The surface this binder covers on ADP-ribosylation factor 1, a small GTPase from flowering plants, runs from a patch of aromatic side chains, across an exposed strand edge, to a neighbouring helix. The binder, 73 residues long, lays two helices along it.

Target: MGIMFTRLFSSLFGNKEARILVLGLDNAGKTTILYRLQMGEVVSTIPTIGFNVETVQYNNIKFQVWDLGGQTSIRPYWRCYFPNTQAIIYVVDSSDTERLVIAKDEFHAILEEEELRGAVVLIFANKQDLPGALDDAAVTEALELHKIKNRQWAIFKTSAIKGEGLFEGLDWLSNTLKSIGG

Starting binder: SKEREREKEAKIMAILQKMIANADAYSDAVEAVLADDGEGVNEEVKRARIRPLRRRHQRRQERLNRELQRVLQ

All structures and effects here come from computer predictions of the interface, not from measurement. Changed residues are always the binder's, and the partners they touch are the target's.

Trial 1 is A23->Y + R47->H. A23, on the first helix, rests against target E54, while R47, on the second, forms a salt bridge with E41. When these changes enter the starting design, predicted binding is greatly weakened. No reliable pose emerges, but tyrosine may be too bulky here, and histidine, shorter and mostly neutral, is a poor substitute in a salt bridge.

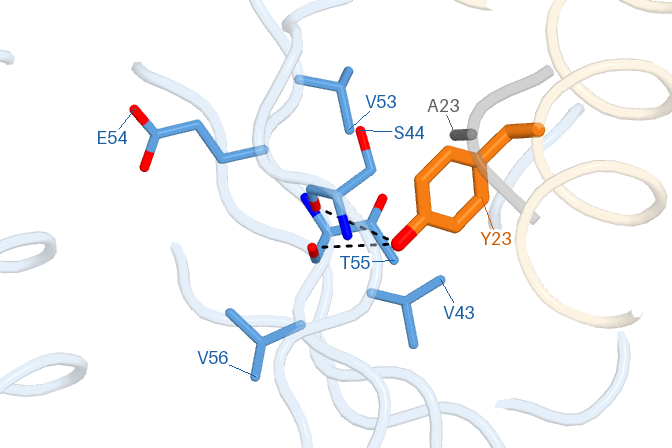
A23->Y near target V53, E54 and T55, with the old side chain gray, the new one orange and target residues blue. The close-ups each come from a single predicted structure, whose polar contacts are dashed; the text follows the consensus of the predictions, so the two can differ.

Trial 2, L16->A + A23->G, alters first-helix residues that lean on target F51 and E54, respectively. With this pair, the binder is expected to grip far worse, and its placement becomes uncertain. Both changes remove nonpolar surface, and glycine may also loosen the helix.

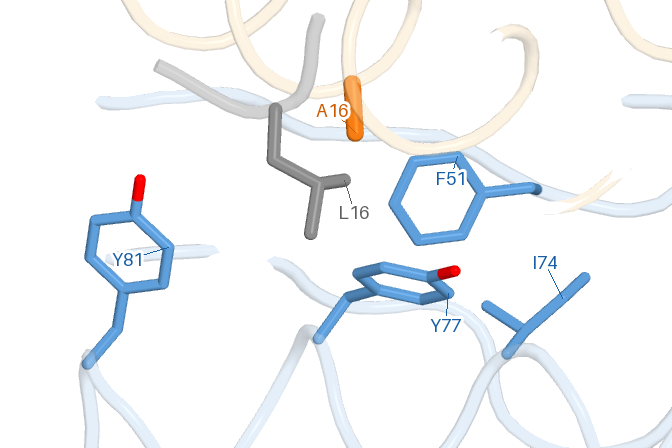
L16->A beside target F51, I74, Y77 and Y81.

Trial 3 is E9->D + M13->W. E9 touches target Y77, and M13 nestles against Y77, C80 and Y81. The prediction is that this may render the binder less potent. D9 hydrogen-bonds to Y77, but W13 misses Y81, and hydrogen bonds to target Q38 disappear farther along. Perhaps the rigid indole fits less well than flexible methionine and shifts the helix.

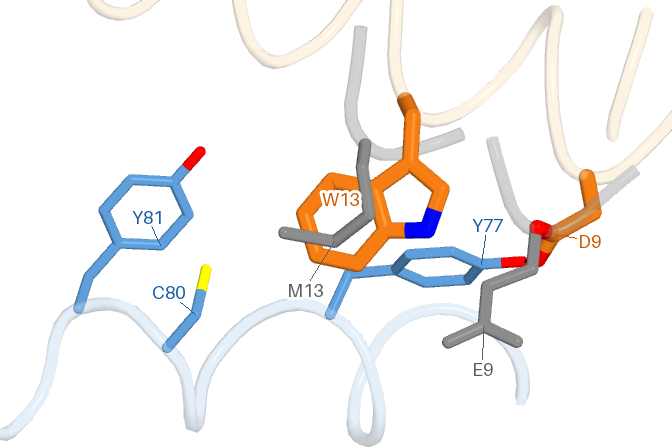
E9->D + M13->W with target Y77, C80 and Y81.

Trial 4 is D24->I + R47->H. D24 hydrogen-bonds to target T55 and pairs with K62, while R47 pairs with E41. Basically, this pushes computed binding sharply downward, leaving no trustworthy pose. Giving up both salt bridges is a plausible cause, though their shares cannot be separated.

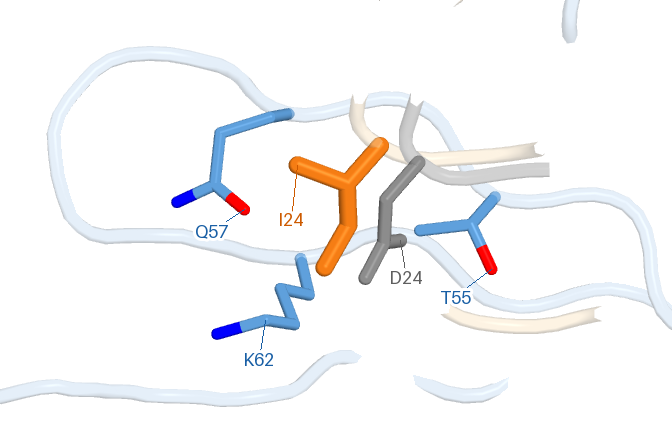
D24->I beside target T55, Q57 and K62.

Trial 5 is E9->F + R54->K. E9 lies against target Y77; R54 touches V43 and hydrogen-bonds to the S44 backbone. When both are introduced, predicted binding is essentially unchanged. Each replacement keeps its predecessor's contacts, which probably explains the tie. The starting sequence remains the working design.

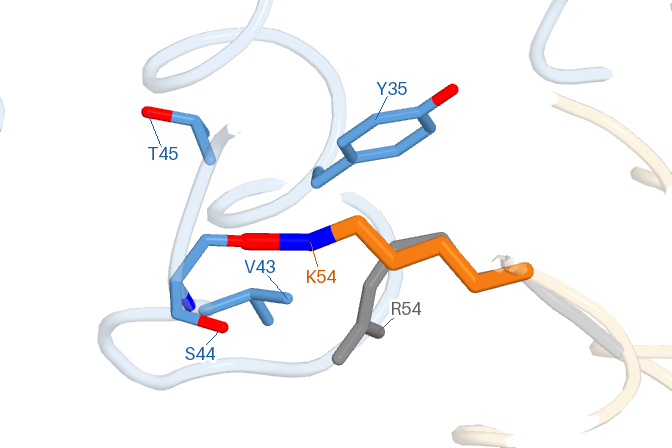
R54->K near target Y35, V43, S44 and T45.

Trial 6 is A23->V + L72->D. A23 sits against target E54, and L72, near the binder's end, grazes Q71 and S73. With these changes, the modelled grip is much poorer, and the docking is unresolved. Branched valine may crowd the strand, although the new charge at 72 could also hurt.

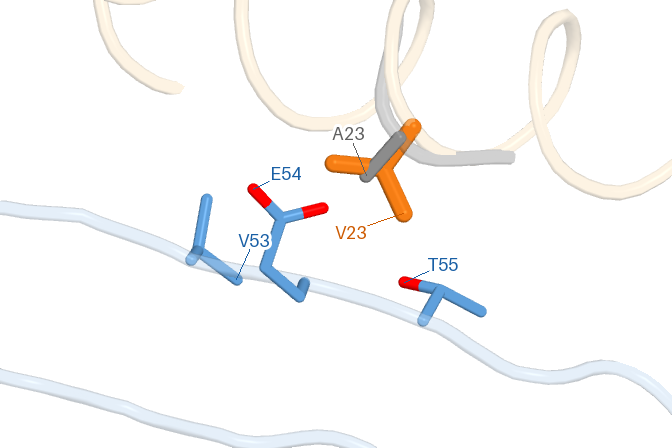
A23->V laid onto the earlier pose, beside target V53, E54 and T55.

Trial 7 is S27->G + N65->R. S27 hydrogen-bonds with target Q38 and Q57, and N65 with the backbone of I49 and F51. By prediction, the pair may make the binder more potent. R65 stretches along T48, G50 and F51, keeps the F51 backbone bond and adds one to N52. G27 hardly meets the target, while binder E31 now lies against Q57. Arginine's reach seems to suit the strand edge, though glycine may help the helix resettle. Both changes join the working design.

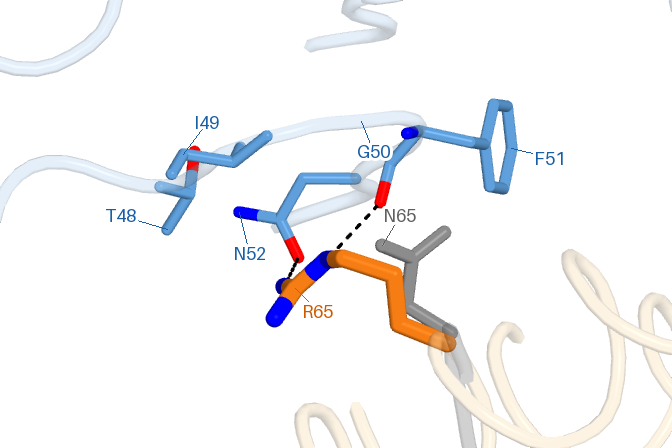
N65->R along target T48, I49, G50, F51 and N52.

Trial 8 is E9->D + H57->Y. E9 contacts target Y77, and H57, on the second helix, hydrogen-bonds to E54. In short, this drives predicted binding steeply down. Without a dependable pose, the contacts cannot explain why or single out either change.

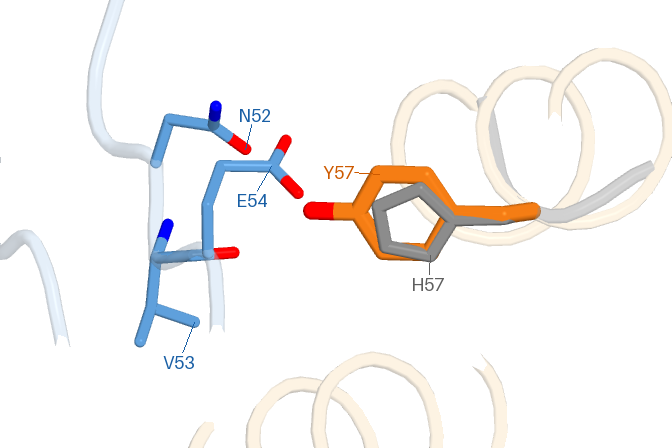
H57->Y laid onto the earlier pose, near target N52, V53 and E54.

Trial 9 is L34->Y + Q69->I. L34 tucks against target M1, Q38 and M39, whereas Q69 only brushes Q71. When these enter the working design, computed binding is much weaker, with no clear binding mode. Tyrosine might be too large for leucine's niche, but I69 cannot be cleared of blame.

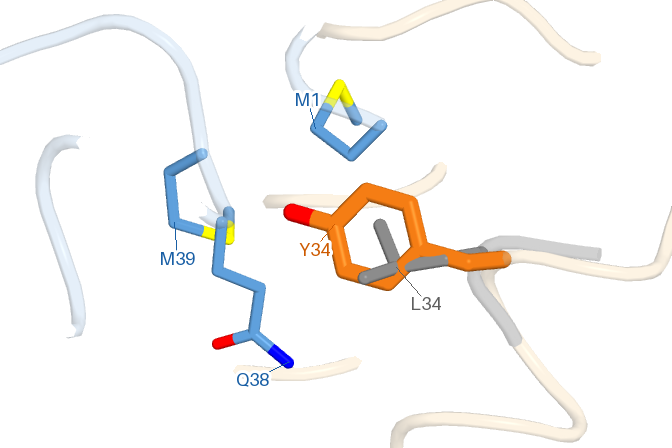
L34->Y overlaid on the earlier pose, with target M1, Q38 and M39.

Trial 10 is V30->P + R65->K. V30 skims target Q38, and R65 hydrogen-bonds to N52 and the F51 backbone. With this pair, the binder is predicted to hold far less well and cannot be placed reliably. Proline probably disrupts the first helix, and lysine offers less hydrogen-bonding reach than arginine.

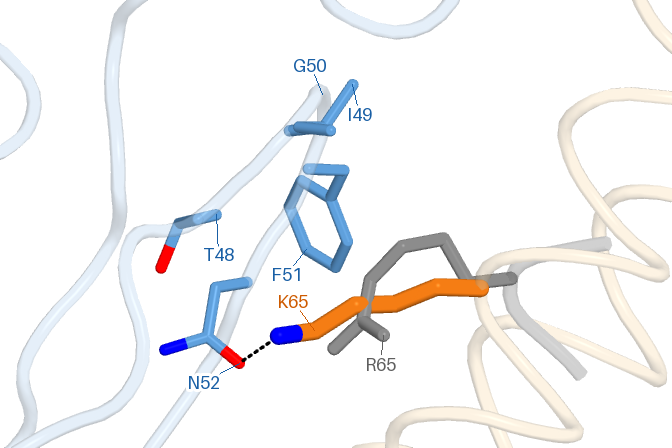
R65->K beside target G50, F51 and N52.

Trial 11 is I20->V + L68->R. I20 fills space among target V53, W66 and Y81, and L68 covers F51 and I74. These changes may leave the binder far less potent, according to the prediction. The pose is uncertain, but trimming one hydrophobic side chain and charging another likely spoils the fit to this greasy patch.

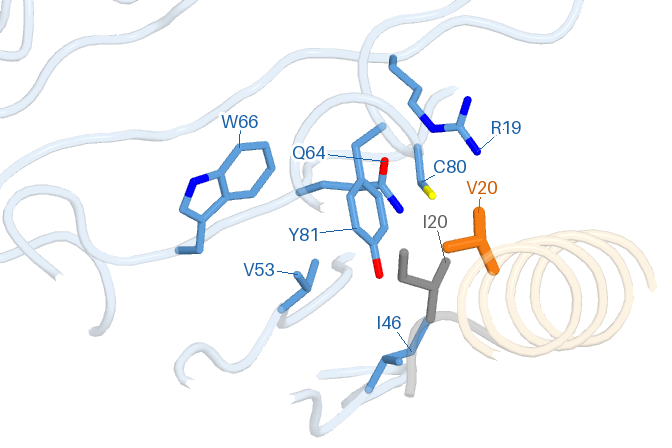
I20->V among target V53, W66 and Y81.

Trial 12 is A23->S + Q61->Y. A23 touches target V53 and E54, and Q61 hydrogen-bonds to the V53 backbone. Basically, expected binding drops a long way, with no credible pose. Serine may put a hydroxyl into a tight spot, and tyrosine may be unable to reproduce glutamine's backbone bond.

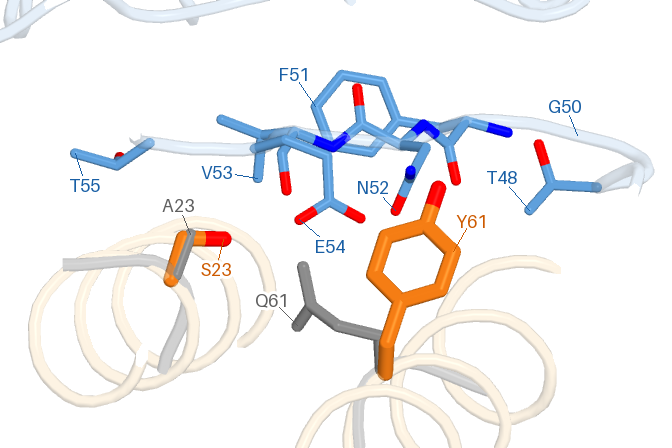
A23->S + Q61->Y laid onto the earlier pose, along target F51, N52, V53 and E54.

Trial 13 is E31->D + K46->M. E31 lies along target Q57 and Y58 and hydrogen-bonds to the N59 backbone; K46 has no consistent partner. When both are introduced, predicted binding is greatly weakened. The shorter D31 scarcely reaches those partners, while M46 finds target I3. These modest shifts do not clearly explain so large a loss.

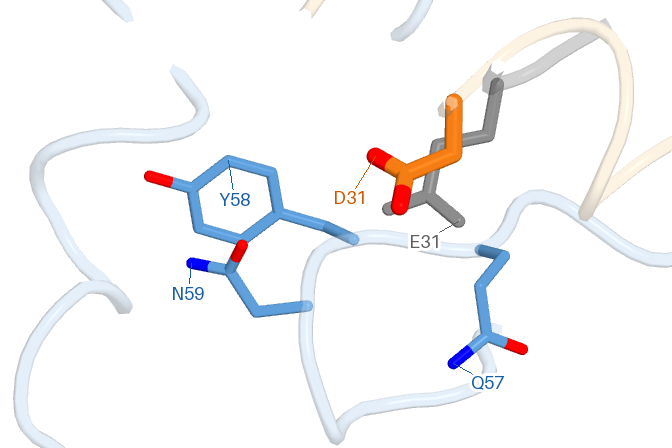
E31->D beside target Q57, Y58 and N59.

Trial 14 is D28->S + L68->M. D28 grazes target Q57, and L68 rests on F51 and I74. With these, the modelled grip is about the same, and neither is kept. M68 retains only I74, but binder L16 picks up W66 and Y81, so hydrophobic repacking may compensate.

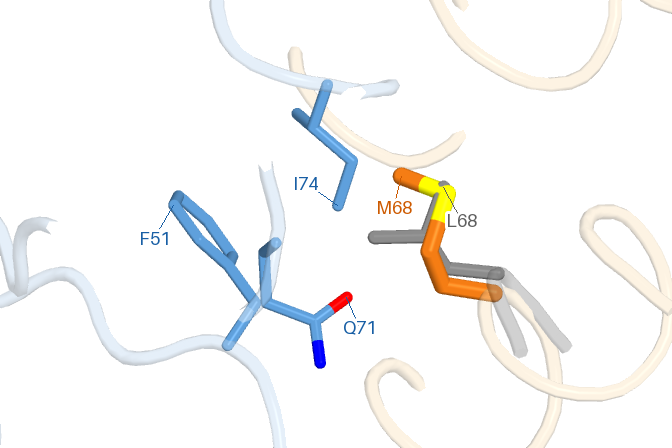
L68->M near target F51, Q71 and I74.

Trial 15 is Q17->D + H57->Y. Q17 only just reaches target Y81, and H57 hydrogen-bonds to E54. The computation suggests this may render the binder more potent. D17 touches and hydrogen-bonds to Y81, while Y57 rests on E54 and bonds to N52 and the V53 backbone. Binder R54 also gains a bond to Y35. The added polar contacts plausibly explain the gain, and both changes enter the working design. H57->Y was also in the losing pair of trial 8, so its company seems to matter.

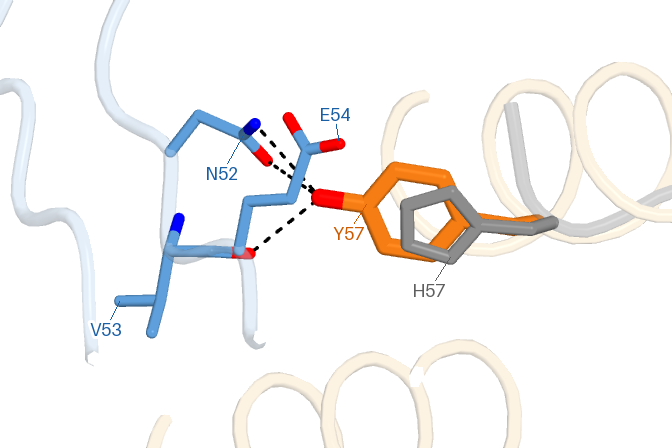
H57->Y beside target N52, V53 and E54.

Trial 16 is E9->D + L16->I. E9 contacts target Y77, and L16 touches F51 and Y81. Basically, this moves predicted binding nowhere, and neither change is kept. D9 hydrogen-bonds to Y77, while I16 leaves F51 for W66, I74 and Y77, keeping Y81. The patch appears to accept either leucine or isoleucine.

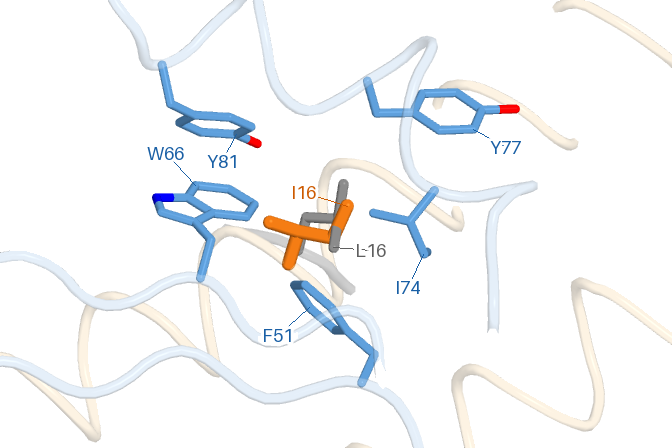
L16->I among target F51, W66, I74, Y77 and Y81.

Trial 17 is L16->I + E31->A. L16 again starts on target F51 and Y81, and E31 on Q57, Y58 and N59. When these are introduced, computed binding is essentially unchanged, so the working design stands. I16 meets I74, Y77 and Y81, and A31 keeps only Q57. Glutamate's other contacts look dispensable, suggesting that trial 13 suffers from aspartate itself or from M46.

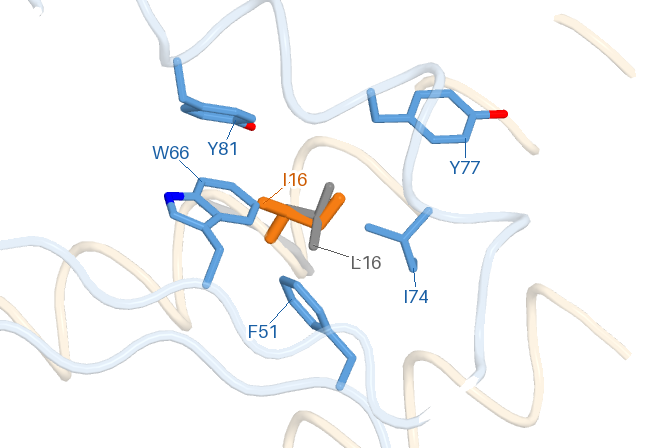
L16->I with target F51, I74, Y77 and Y81.

Trial 18 is Y26->E + R65->Y. Y26 lightly touches target Y35, E54 and T55, while R65 lies on G50 and bonds to F51 and N52. With this pair, the binder is predicted to grip far worse. E26 sits close to the likewise negative target E54, and binder R54 loses its salt bridge to that residue. Y65 bonds to Q71 instead of the strand edge. Repulsion and lost hydrogen bonds could both contribute.

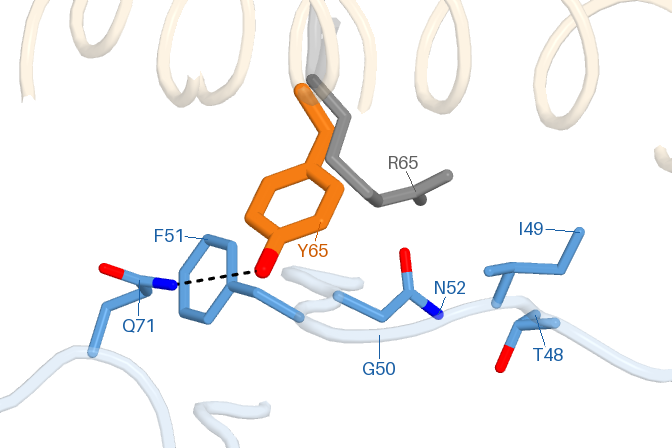
R65->Y near target G50, F51, N52 and Q71.

The best design overall comes from trial 15 and carries Q17->D + S27->G + H57->Y + N65->R. Its predicted binding is far better than the start's, and its interface is modelled with confidence.

Final binder: SKEREREKEAKIMAILDKMIANADAYGDAVEAVLADDGEGVNEEVKRARIRPLRRRYQRRQERLRRELQRVLQ

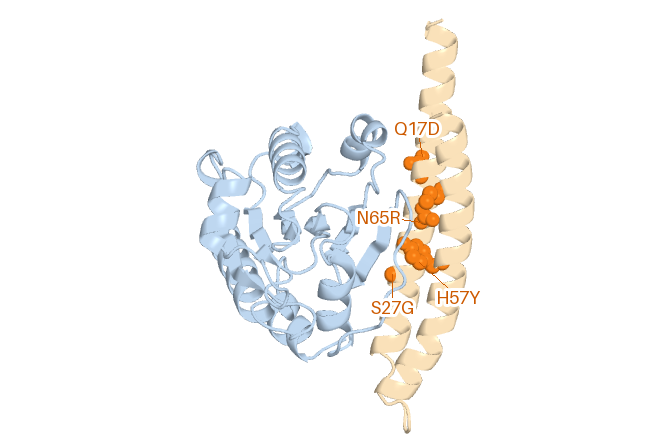
The final complex, with the target pale blue, the binder pale orange and side chains differing from the start as orange spheres.

For this target, the predictions favor aliphatic side chains or methionine at binder positions 13, 16, 20 and 68, covering target F51, W66, I74, Y77 and Y81, with binder D17 bonding to the last of these. Along the target's F51 to V53 edge, they favor long hydrogen-bonding side chains: binder Y57, Q61 and R65. They also favor keeping alanine at 23, leucine at 34 and the salt bridges from binder D24 and R47 to target K62 and E41. Binder position 9 looks more forgiving, and 31 accepts alanine.

The changes to avoid are any replacement of A23, a much smaller residue at 16, charge at 68, proline within a helix, and an acid beside target E54. Since every trial changes two residues, each of these preferences is an inference from pairs.